Q: How does an antibody grip a surface where acidic side chains crowd along a helix, with lysines and small nonpolar patches close by? The target is a YcfA family protein from Actinomycetes, and the binder is an Fv.

Target: MGTSNSDIKALLADLEEQGWRVVRGRYWKCYCPCAAKHLKTVKITPSDPNYITNLKGQLRRSTCWKEVGK

Starting design: VH: QVQLQQSGPRLVRPSQTLSLTCAISGDSISNSSAVWSWIRQSPSRGLEWLGRTFIIGYVVNDYAVSVKSRITVNPDTSRNQFTLQLNSVTPEDTALYYCARRDRSTSSLGRYFQYWGQGTLVTVSS VL: QSALTQPASVSGSPGQSITISCTGTSSEVEDLFGVSWYQQHPDKAPKVLLYEVSKRPSGVSSRFSGSKSGNTASLTISGLQAEDQADYHCSSRGSGGTIVFGGGTKLTVL

Backbone model:
């Protein structure tokens, strides 16, 4: 388990704390609680070192997710 | 340093509402990195997480299934505190009640309760 | 909904090592952070000893260590001391991101 896997788990837990429904399939399926009903998929074992940073950017810009520490 | 100071009555009659307050110093109830929780302890059930509140531009609450129909946890930004209300209490709600603070998910993954109030022993009895 | 099972009591002599177990069910999301351990002396609030199975917060003695095998987490206390006599609680995530505690273990130092 590398640092990026721990970062994925932390993000999934934060989504769940914000009311997202998180379901495991071939990818994590993350359903937002807001009226727009966003669905984001999250890779279980991403190889791209920028993956989590890019994903957080997408979540911040395109969904109701609120990033920790802001 | 963060400190949590509890207040509220220690004797509550069956069928009434148990109300407790947790005042925060050294941090803000509006700190989006913090999660504010109520936890109780009894000899028969040990430690039991009851619920939590936190503020991320709006209030997010979650409650334990066992009490979900009877519990409300509310933040109060003007007084920098949060409250527990537990409706329709029975003697089985007799316990030592704690408020506690933990961090939200971070890359450090600190999901433990570092800061606890002093505890309030609440007896539910006629 | 998931219960964490701990032995009700354990005992040991000064200088020995003891281990306290915490057995739960694993789940896809609820096991994201692993298990935390708390020490609780009489009339005091719990104090965290370990998080994420084996990580120690600053100021916690290296005599406290943790491990996990399958669905069982273990707290090991080496070099047992009289002040280690306390209740020990494990916790982890429950369903839907809730928090679950074990029933607690009373450690007696003889």
């Amino acid at each position: 388990m590398g640092t990026s896997n721990s970062d994925i788990k932390a993000l999934l837990a934060d989504l769940e704390e914000q009311g997202w429904r998180v379901v495991r399939g071939r990818y994590w399926k993350c359903y937002c609680p807001c009226a727009a009903k966003h669905l984001k998929t999250v890779k279980i074992t991403p190889s791209d070192p920028n993956y989590i940073t890019n994903l957080k950017g997408q979540l911040r810009r395109s969904t109701c997710w609120k990033e920790v520490g802001k | 340093q963060v400190q949590l100071q509890q207040s509220g009555p220690r004797l509550v009659r069956p069928s009434q509402t148990l109300s407790l307050t947790c005042a925060i110093s050294g941090d803000s109830i509006s700190n989006s990195s913090a999660v504010w929780s109520w936890i109780r302890q009894s000899p028969s059930r040990g430690l039991e997480w009851l619920g939590r509140t936190f503020i991320i531009g709006y209030v997010v609450n979650d409650y334990a299934v066992s009490v979900k129909s009877r519990i409300t946890v509310n933040p109060d930004t003007s007084r920098n505190q949060f409250t527990l209300q537990l409706n329709s209490v029975t003697p089985e709600d007799t316990a030592l009640y704690y408020c506690a603070r933990r961090d939200r998910s971070t890359s450090s993954l600190g999901r433990y309760f570092q800061y606890w109030g002093q505890g309030t022993l609440v007896t539910v009895s006629s | 909904q998931s219960a964490l099972t701990q032995p009700a009591s354990v005992s040991g002599s000064p200088g020995q090592s003891i281990t306290i177990s915490c057995t739960g069910t694993s789940s896809e999301v609820e096991d994201l952070f692993g298990v935390s351990w708390y020490q609780q002396h009489p009339d005091k609030a719990p104090k965290v000893l370990l998080y994420e199975v084996s990580k120690r917060p600053s100021g916690v003695s290296s005599r406290f260590s943790g491990s996990k095998s399958g669905n069982t987490a273990s707290l090991t206390i080496s070099g047992l001391q009289a002040e280690d006599q306390a209740d020990y609680h494990c916790s982890s995530r429950g369903s839907g991101g809730t928090i679950v505690f074990g029933g607690g273990t009373k450690l007696t130092v003889l």

A: It has to compensate the charges it buries while fitting the surface between them. All structures and binding effects here are computed, not measured, and may be mistaken. Numbering is sequential along each chain; binder residues carry VH or VL, and unlabelled residues are the target's.

At the start, VH R52, VH R102 and VH R111 form salt bridges with E17, VH R104 with D14, and VL R93 with E16. Each step is compared with the reference, the best design so far.

Q: VH L109 rests against A10, and VL G96 grazes E16. Would you expect VH L109I with VL G96N to destabilise the complex?

A: No, predicted stability stays about the same. Neither new residue holds a contact, and VH R111 loses its salt bridge to E17. The contacts do not explain why this costs so little.

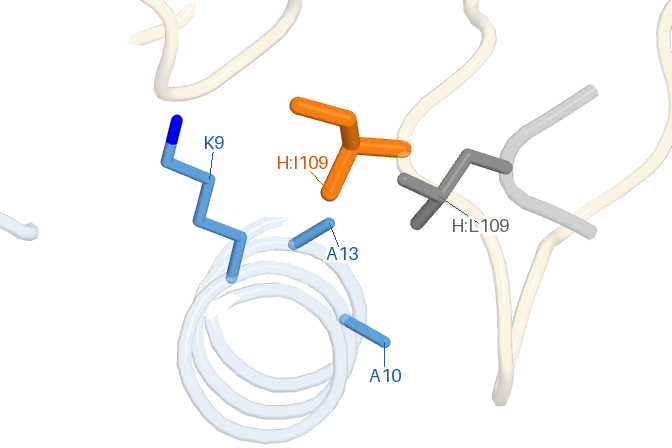
VH L109I near K9, A10 and A13, with the old binder laid onto the new pose (old side chain gray, new orange, target residues blue). Throughout, dashed lines are the polar contacts of just the one model drawn; the description keeps to bonds found in a majority of the models.

Q: VH I56 lies against Q18 and K66, while VH S105 skims A10, A13, D14 and E17. Is the VH I56A, VH S105N variant predicted to be the better binder?

A: No, it is predicted to be comparable. Alanine keeps both partners, and asparagine meets D14 while its backbone hydrogen-bonds to E17. Added packing by neighbours on Q18 and C64 may offset the lost bulk.

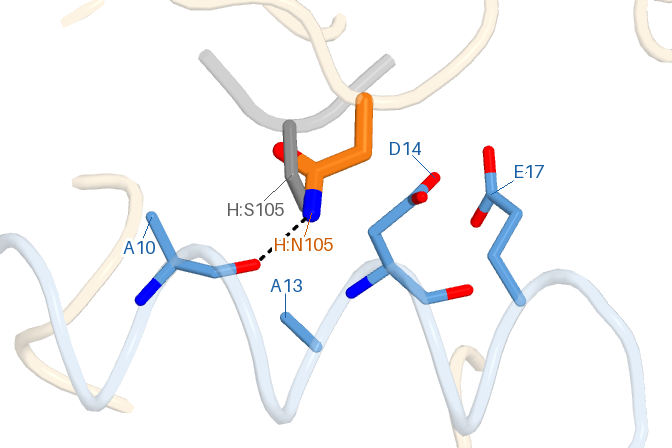
VH S105N beside A10, A13, D14 and E17.

Q: VL V29 has no lasting target contact. Does VL V29I, again with VH S105N, improve on the reference?

A: No, computed binding is on a par. The asparagine now leans on A13 and the isoleucine stays unengaged, so the interface probably gains little.

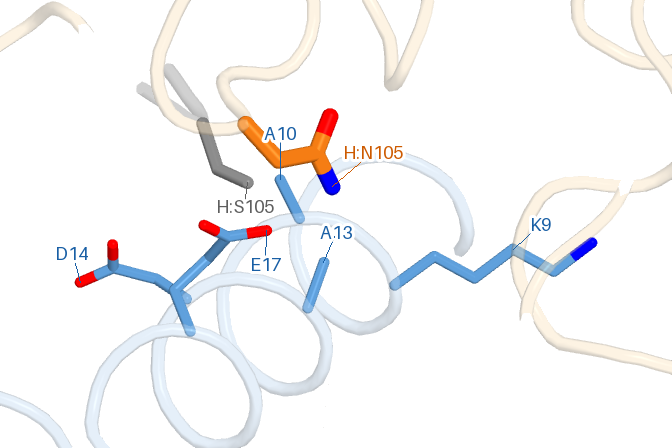
VH S105N with K9, A10, A13, D14 and E17.

Q: VH V35 and VH V60 both brush E17. Could VH V35N with VH V60Y weaken the interaction?

A: Unlikely; it is expected to stay similar. Asparagine hydrogen-bonds to E17, tyrosine covers Q18 and G19, and VH T106 bonds to K56. VL F33 leaves A13, however, so gains and losses may cancel.

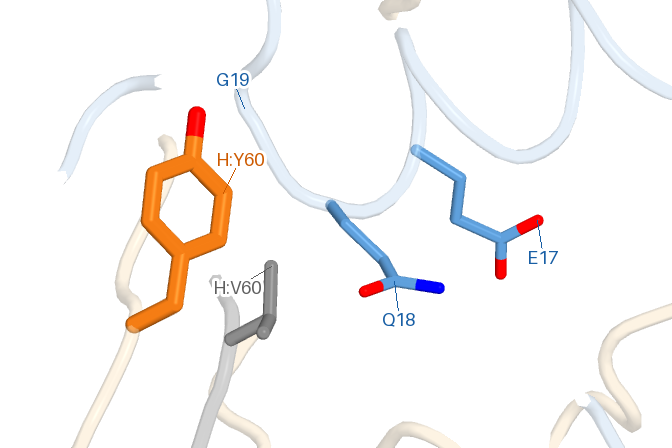
VH V60Y near E17, Q18 and G19.

Q: Besides its salt bridge, VH R52 lies along E17 and hydrogen-bonds to its backbone. Claim: VH R52Y, with VH S105Q at the lightly touching serine, binds about as well as the reference. True or false?

A: True, as modelled. Tyrosine keeps the backbone bond, and glutamine just reaches A10 and D14. The other arginines around E17 may cover for the missing charge.

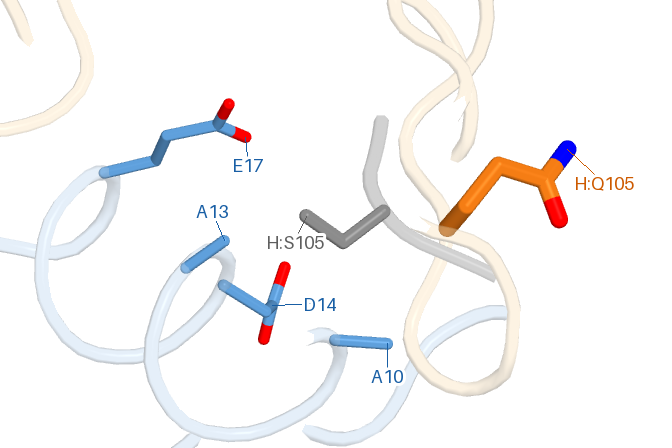
VH S105Q beside A10, A13, D14 and E17.

Q: VL E28 makes no steady contact. Would ordering VL E28D together with VH S105N give me a better binder?

A: No, a predicted equivalent. Neither new residue settles on the target. VH R52 loses its salt bridge while VH F54 and VH V60 reach Q18, perhaps an even trade. The asparagine's changing contacts across these steps suggest it has no firm partner.

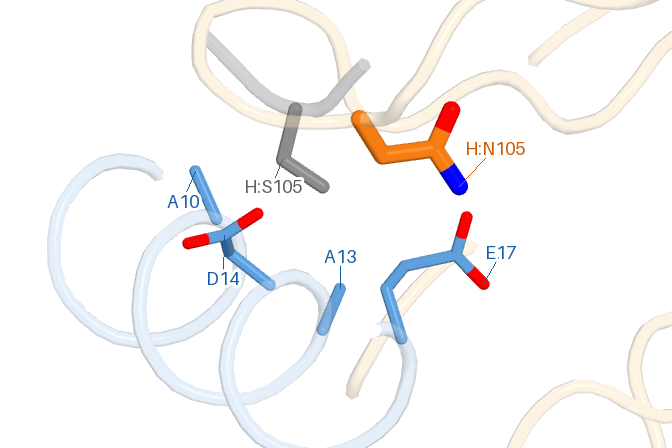
VH S105N near A10, A13, D14 and E17.

Q: VH R104 pairs with D14, hydrogen-bonds to the K66 backbone and touches V68; VL G96 grazes E16. Would you expect VH R104K with VL G96R to destabilise the complex?

A: Yes, it is predicted to be less stable. The variant cannot be placed on the target with confidence, so its contacts offer no explanation, and either swap could be responsible.

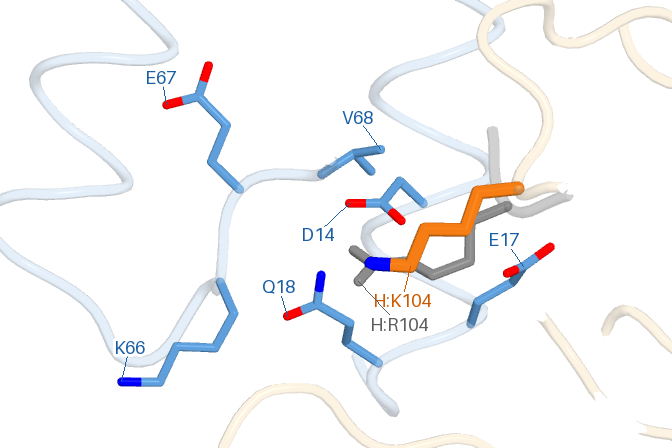
VH R104K, laid onto the earlier design's pose, near D14, K66 and V68.

Q: VH T106 only skims A10 and V68. Is VH T106E, combined with VH R52Q at the arginine holding E17, predicted to bind better?

A: No, comparably, so the start remains the reference. Glutamine hardly reaches E17. Glutamate forms a salt bridge with K56 and meets V68, but sits near the like-charged E67, which may cancel the benefit.

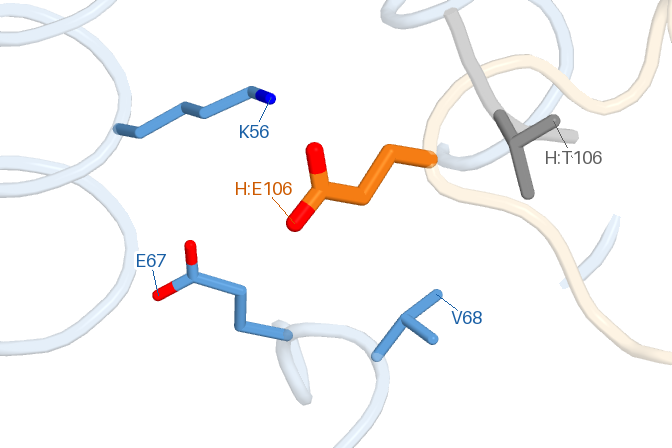
VH T106E among K56, E67 and V68.

Q: VH F54 presses on E17, and VH S107 brushes D7. Does VH F54L with VH S107P improve binding?

A: Yes, predicted binding improves, and this becomes the reference. Leucine only grazes E17 and proline holds no contact, but the binder shifts. VH Y58 now hydrogen-bonds to the Q18 backbone and meets P33, and VH V60 reaches Q18, while VL packing on L12 and A13 is lost. The new seating probably explains the gain, though neither swap is isolated.

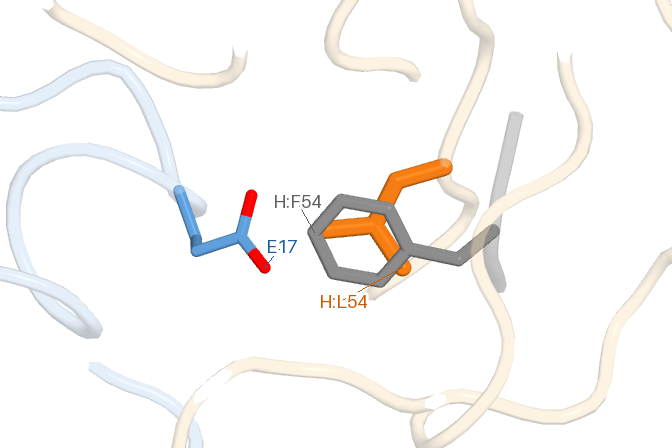
VH F54L beside E17.

Q: VH I56 now rests on Q18, and VH P107 is unengaged. Could VH I56T with VH P107S weaken the interaction?

A: Unlikely; it is predicted to strengthen it, and both swaps carry forward. Threonine keeps the packing and adds a hydrogen bond to Q18, while serine brushes A10. VH L54 gains Q18, VH Y58 gains C64 and VH T106 gains W65, suggesting a closer overall fit. With the serine restored, the proline appears dispensable.

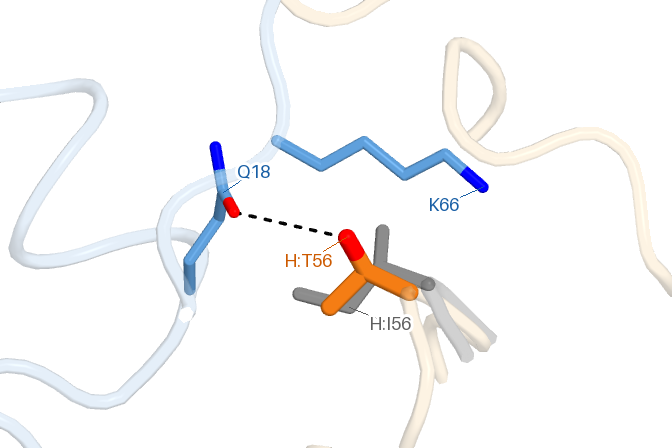
VH I56T near Q18 and K66.

Q: VH R52 and VH R111 both form salt bridges with E17. Claim: VH R52N with VH R111K binds about as well as the reference. True or false?

A: False; predicted binding is far worse. Neither replacement holds the target, and VH T56 loses its bond to Q18. Lysine keeps the charge, but may lack the reach and hydrogen-bonding geometry of arginine.

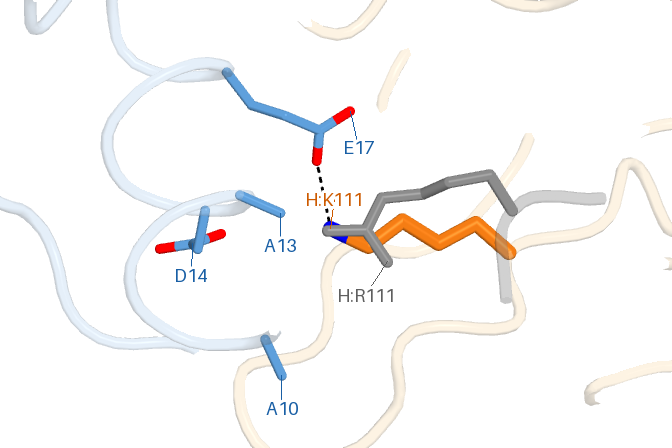
VH R111K with A10, A13, D14 and E17.

Q: VH T56 bonds to Q18, and VH Y58 bonds to the Q18 backbone while lying against P33 and C64. Would ordering VH T56A with VH Y58P give me a better binder?

A: No, a far worse one by prediction. Both hydrogen bonds vanish, leaving proline against K66 and alanine just brushing it. Losing the hold around Q18 is the likely cause, and proline may also distort the loop.

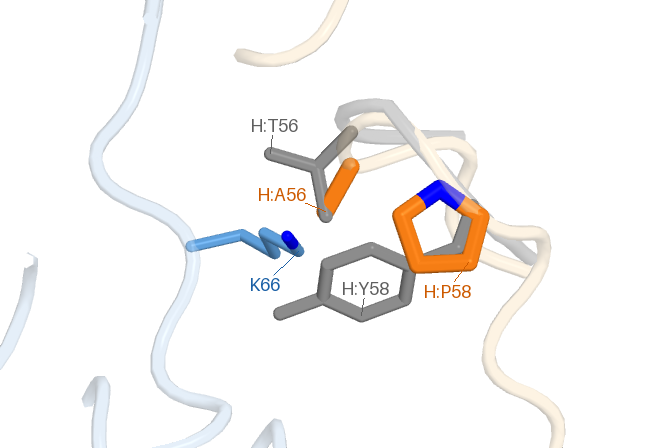
VH Y58P and VH T56A near K66, with the old binder laid onto the new pose.

Q: VH L109 covers K9 and A10. Would you expect VH L109T, with VH Y58D at that same tyrosine, to destabilise the complex?

A: Yes, modelled stability falls. Aspartate scarcely reaches K66, threonine disengages, and neighbours lose contacts with Q18. Both replacements are probably too short and polar to preserve the packing, and new bonds from VH S105 to E17 do not compensate.

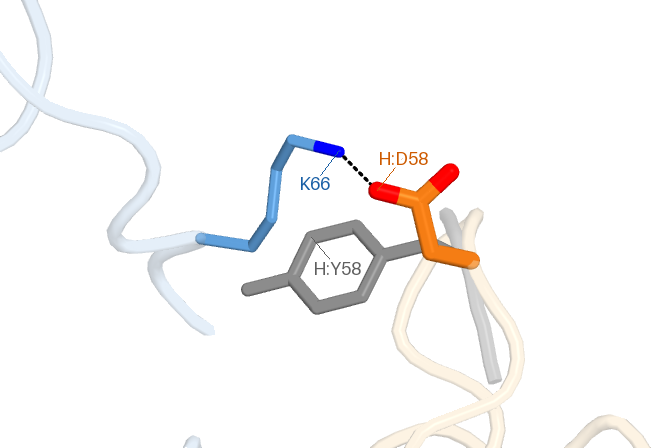
VH Y58D near K66, with the old binder laid onto the new pose.

Q: VH S33 hydrogen-bonds to the G69 backbone, and VH R52 holds E17. Is the VH S33N, VH R52L variant predicted to be the better binder?

A: No, it is predicted to be far worse. Asparagine keeps the G69 bond, whereas leucine loses E17, making it the likelier cause. Tyrosine and glutamine are tolerated here in the starting background, so either polarity matters or the shifted binder depends more on this arginine.

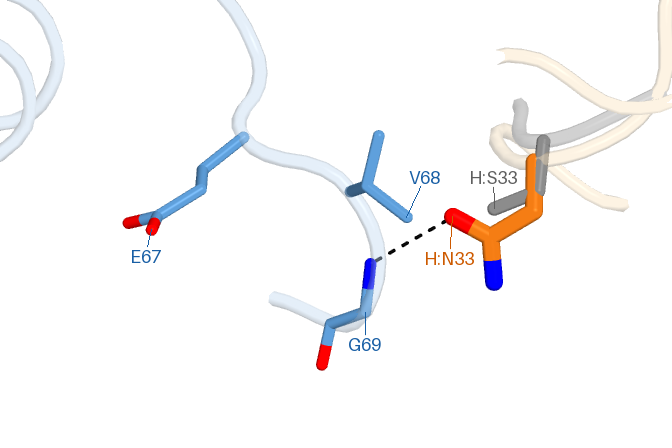
VH S33N beside E67, V68 and G69.

Q: VH R104 pairs with D14, bonds to the K66 backbone and touches Q18 and V68. VH T106 meets D14 and W65 and bonds to K56. Does VH R104H with VH T106S improve on the reference?

A: Yes, computed binding improves, making this the new reference. Histidine hydrogen-bonds to D14 and nestles against E17, Q18 and V68. Serine keeps threonine's partners and adds L11, although VH T56 lets go of Q18. The smaller pair may fit closely enough to outweigh the lost salt bridge, but the credit cannot be divided.

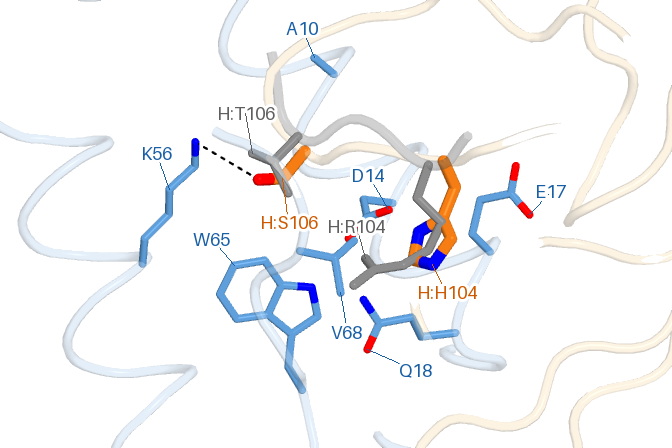
VH T106S and VH R104H among D14, E17, Q18, K56, W65 and V68.

Q: VH L109 still covers K9 and A10, and VH R111 pairs with E17. Could VH L109R with VH R111Y weaken the interaction?

A: Yes, it is expected to weaken it greatly. The new arginine merely grazes S6, and tyrosine touches and hydrogen-bonds to E17 without balancing its charge. Giving up a nonpolar contact and a salt bridge together probably accounts for the drop.

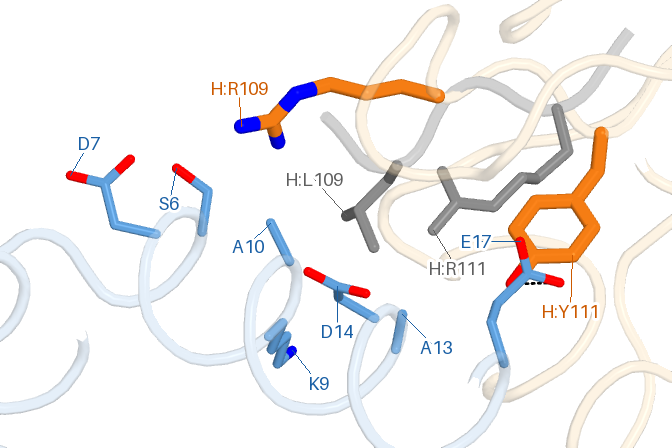
VH R111Y and VH L109R near S6, K9, A10 and E17.

Q: Claim: VH Y58F, at the tyrosine spanning Q18, P33 and C64, with VH L109W, at the leucine on K9 and A10, leaves binding about equal. True or false?

A: False; modelled binding is far worse. Phenylalanine keeps P33 and C64 but loses the Q18 backbone bond. Tryptophan keeps K9 and A10 and adds S6, while VH H104 slips off Q18. The missing hydroxyl, the extra bulk or both could be responsible.

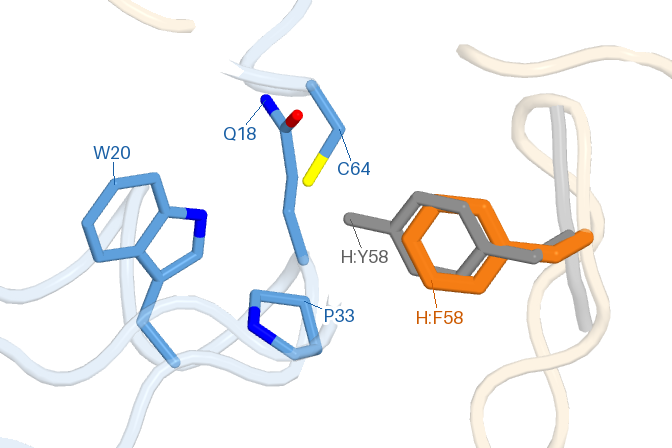
VH Y58F with Q18, W20, P33 and C64.

Q: Which design comes out best overall?

A: The one carrying VH F54L, VH I56T, VH R104H and VH T106S. It is predicted to bind far better than the start, and its interface is modelled with confidence.

Final design: VH: QVQLQQSGPRLVRPSQTLSLTCAISGDSISNSSAVWSWIRQSPSRGLEWLGRTLITGYVVNDYAVSVKSRITVNPDTSRNQFTLQLNSVTPEDTALYYCARRDHSSSSLGRYFQYWGQGTLVTVSS VL: QSALTQPASVSGSPGQSITISCTGTSSEVEDLFGVSWYQQHPDKAPKVLLYEVSKRPSGVSSRFSGSKSGNTASLTISGLQAEDQADYHCSSRGSGGTIVFGGGTKLTVL

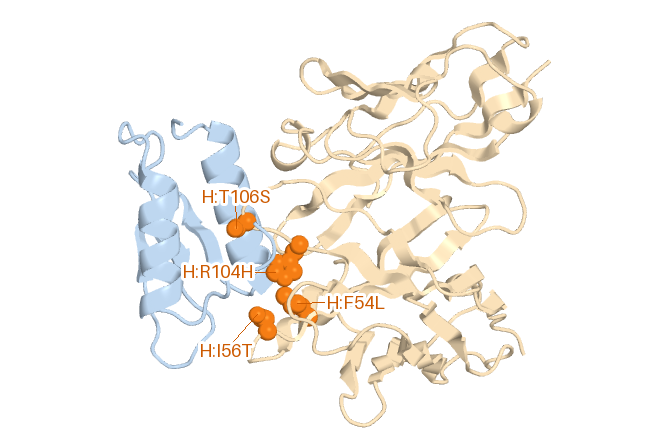
The whole final complex, with the target pale blue, the binder pale orange and side chains that differ from the start as orange spheres.

Q: What does this target want from a binder?

A: The predictions favor arginines around E17, at VH 52, 102 and 111, with VL R93 pairing with E16 and VL D31 with K9. Around Q18 they favor moderate nonpolar side chains, VH L54 and VH V60, plus VH Y58, which both bonds to the backbone and lies against P33 and C64. VH T56 belongs to the favored set, though its own contact does not persist.

Compact polar residues suit the region around D14 and K56: VH H104 bonds to D14, and VH S106 and VH S107 to K56. Leucine at VH 109 suits K9 and A10.

The predictions argue against stripping arginines from E17, replacing VH Y58, or putting a polar, charged or very large residue at VH 109. Each of those warnings rests on paired swaps, so the cost of any single one remains an inference.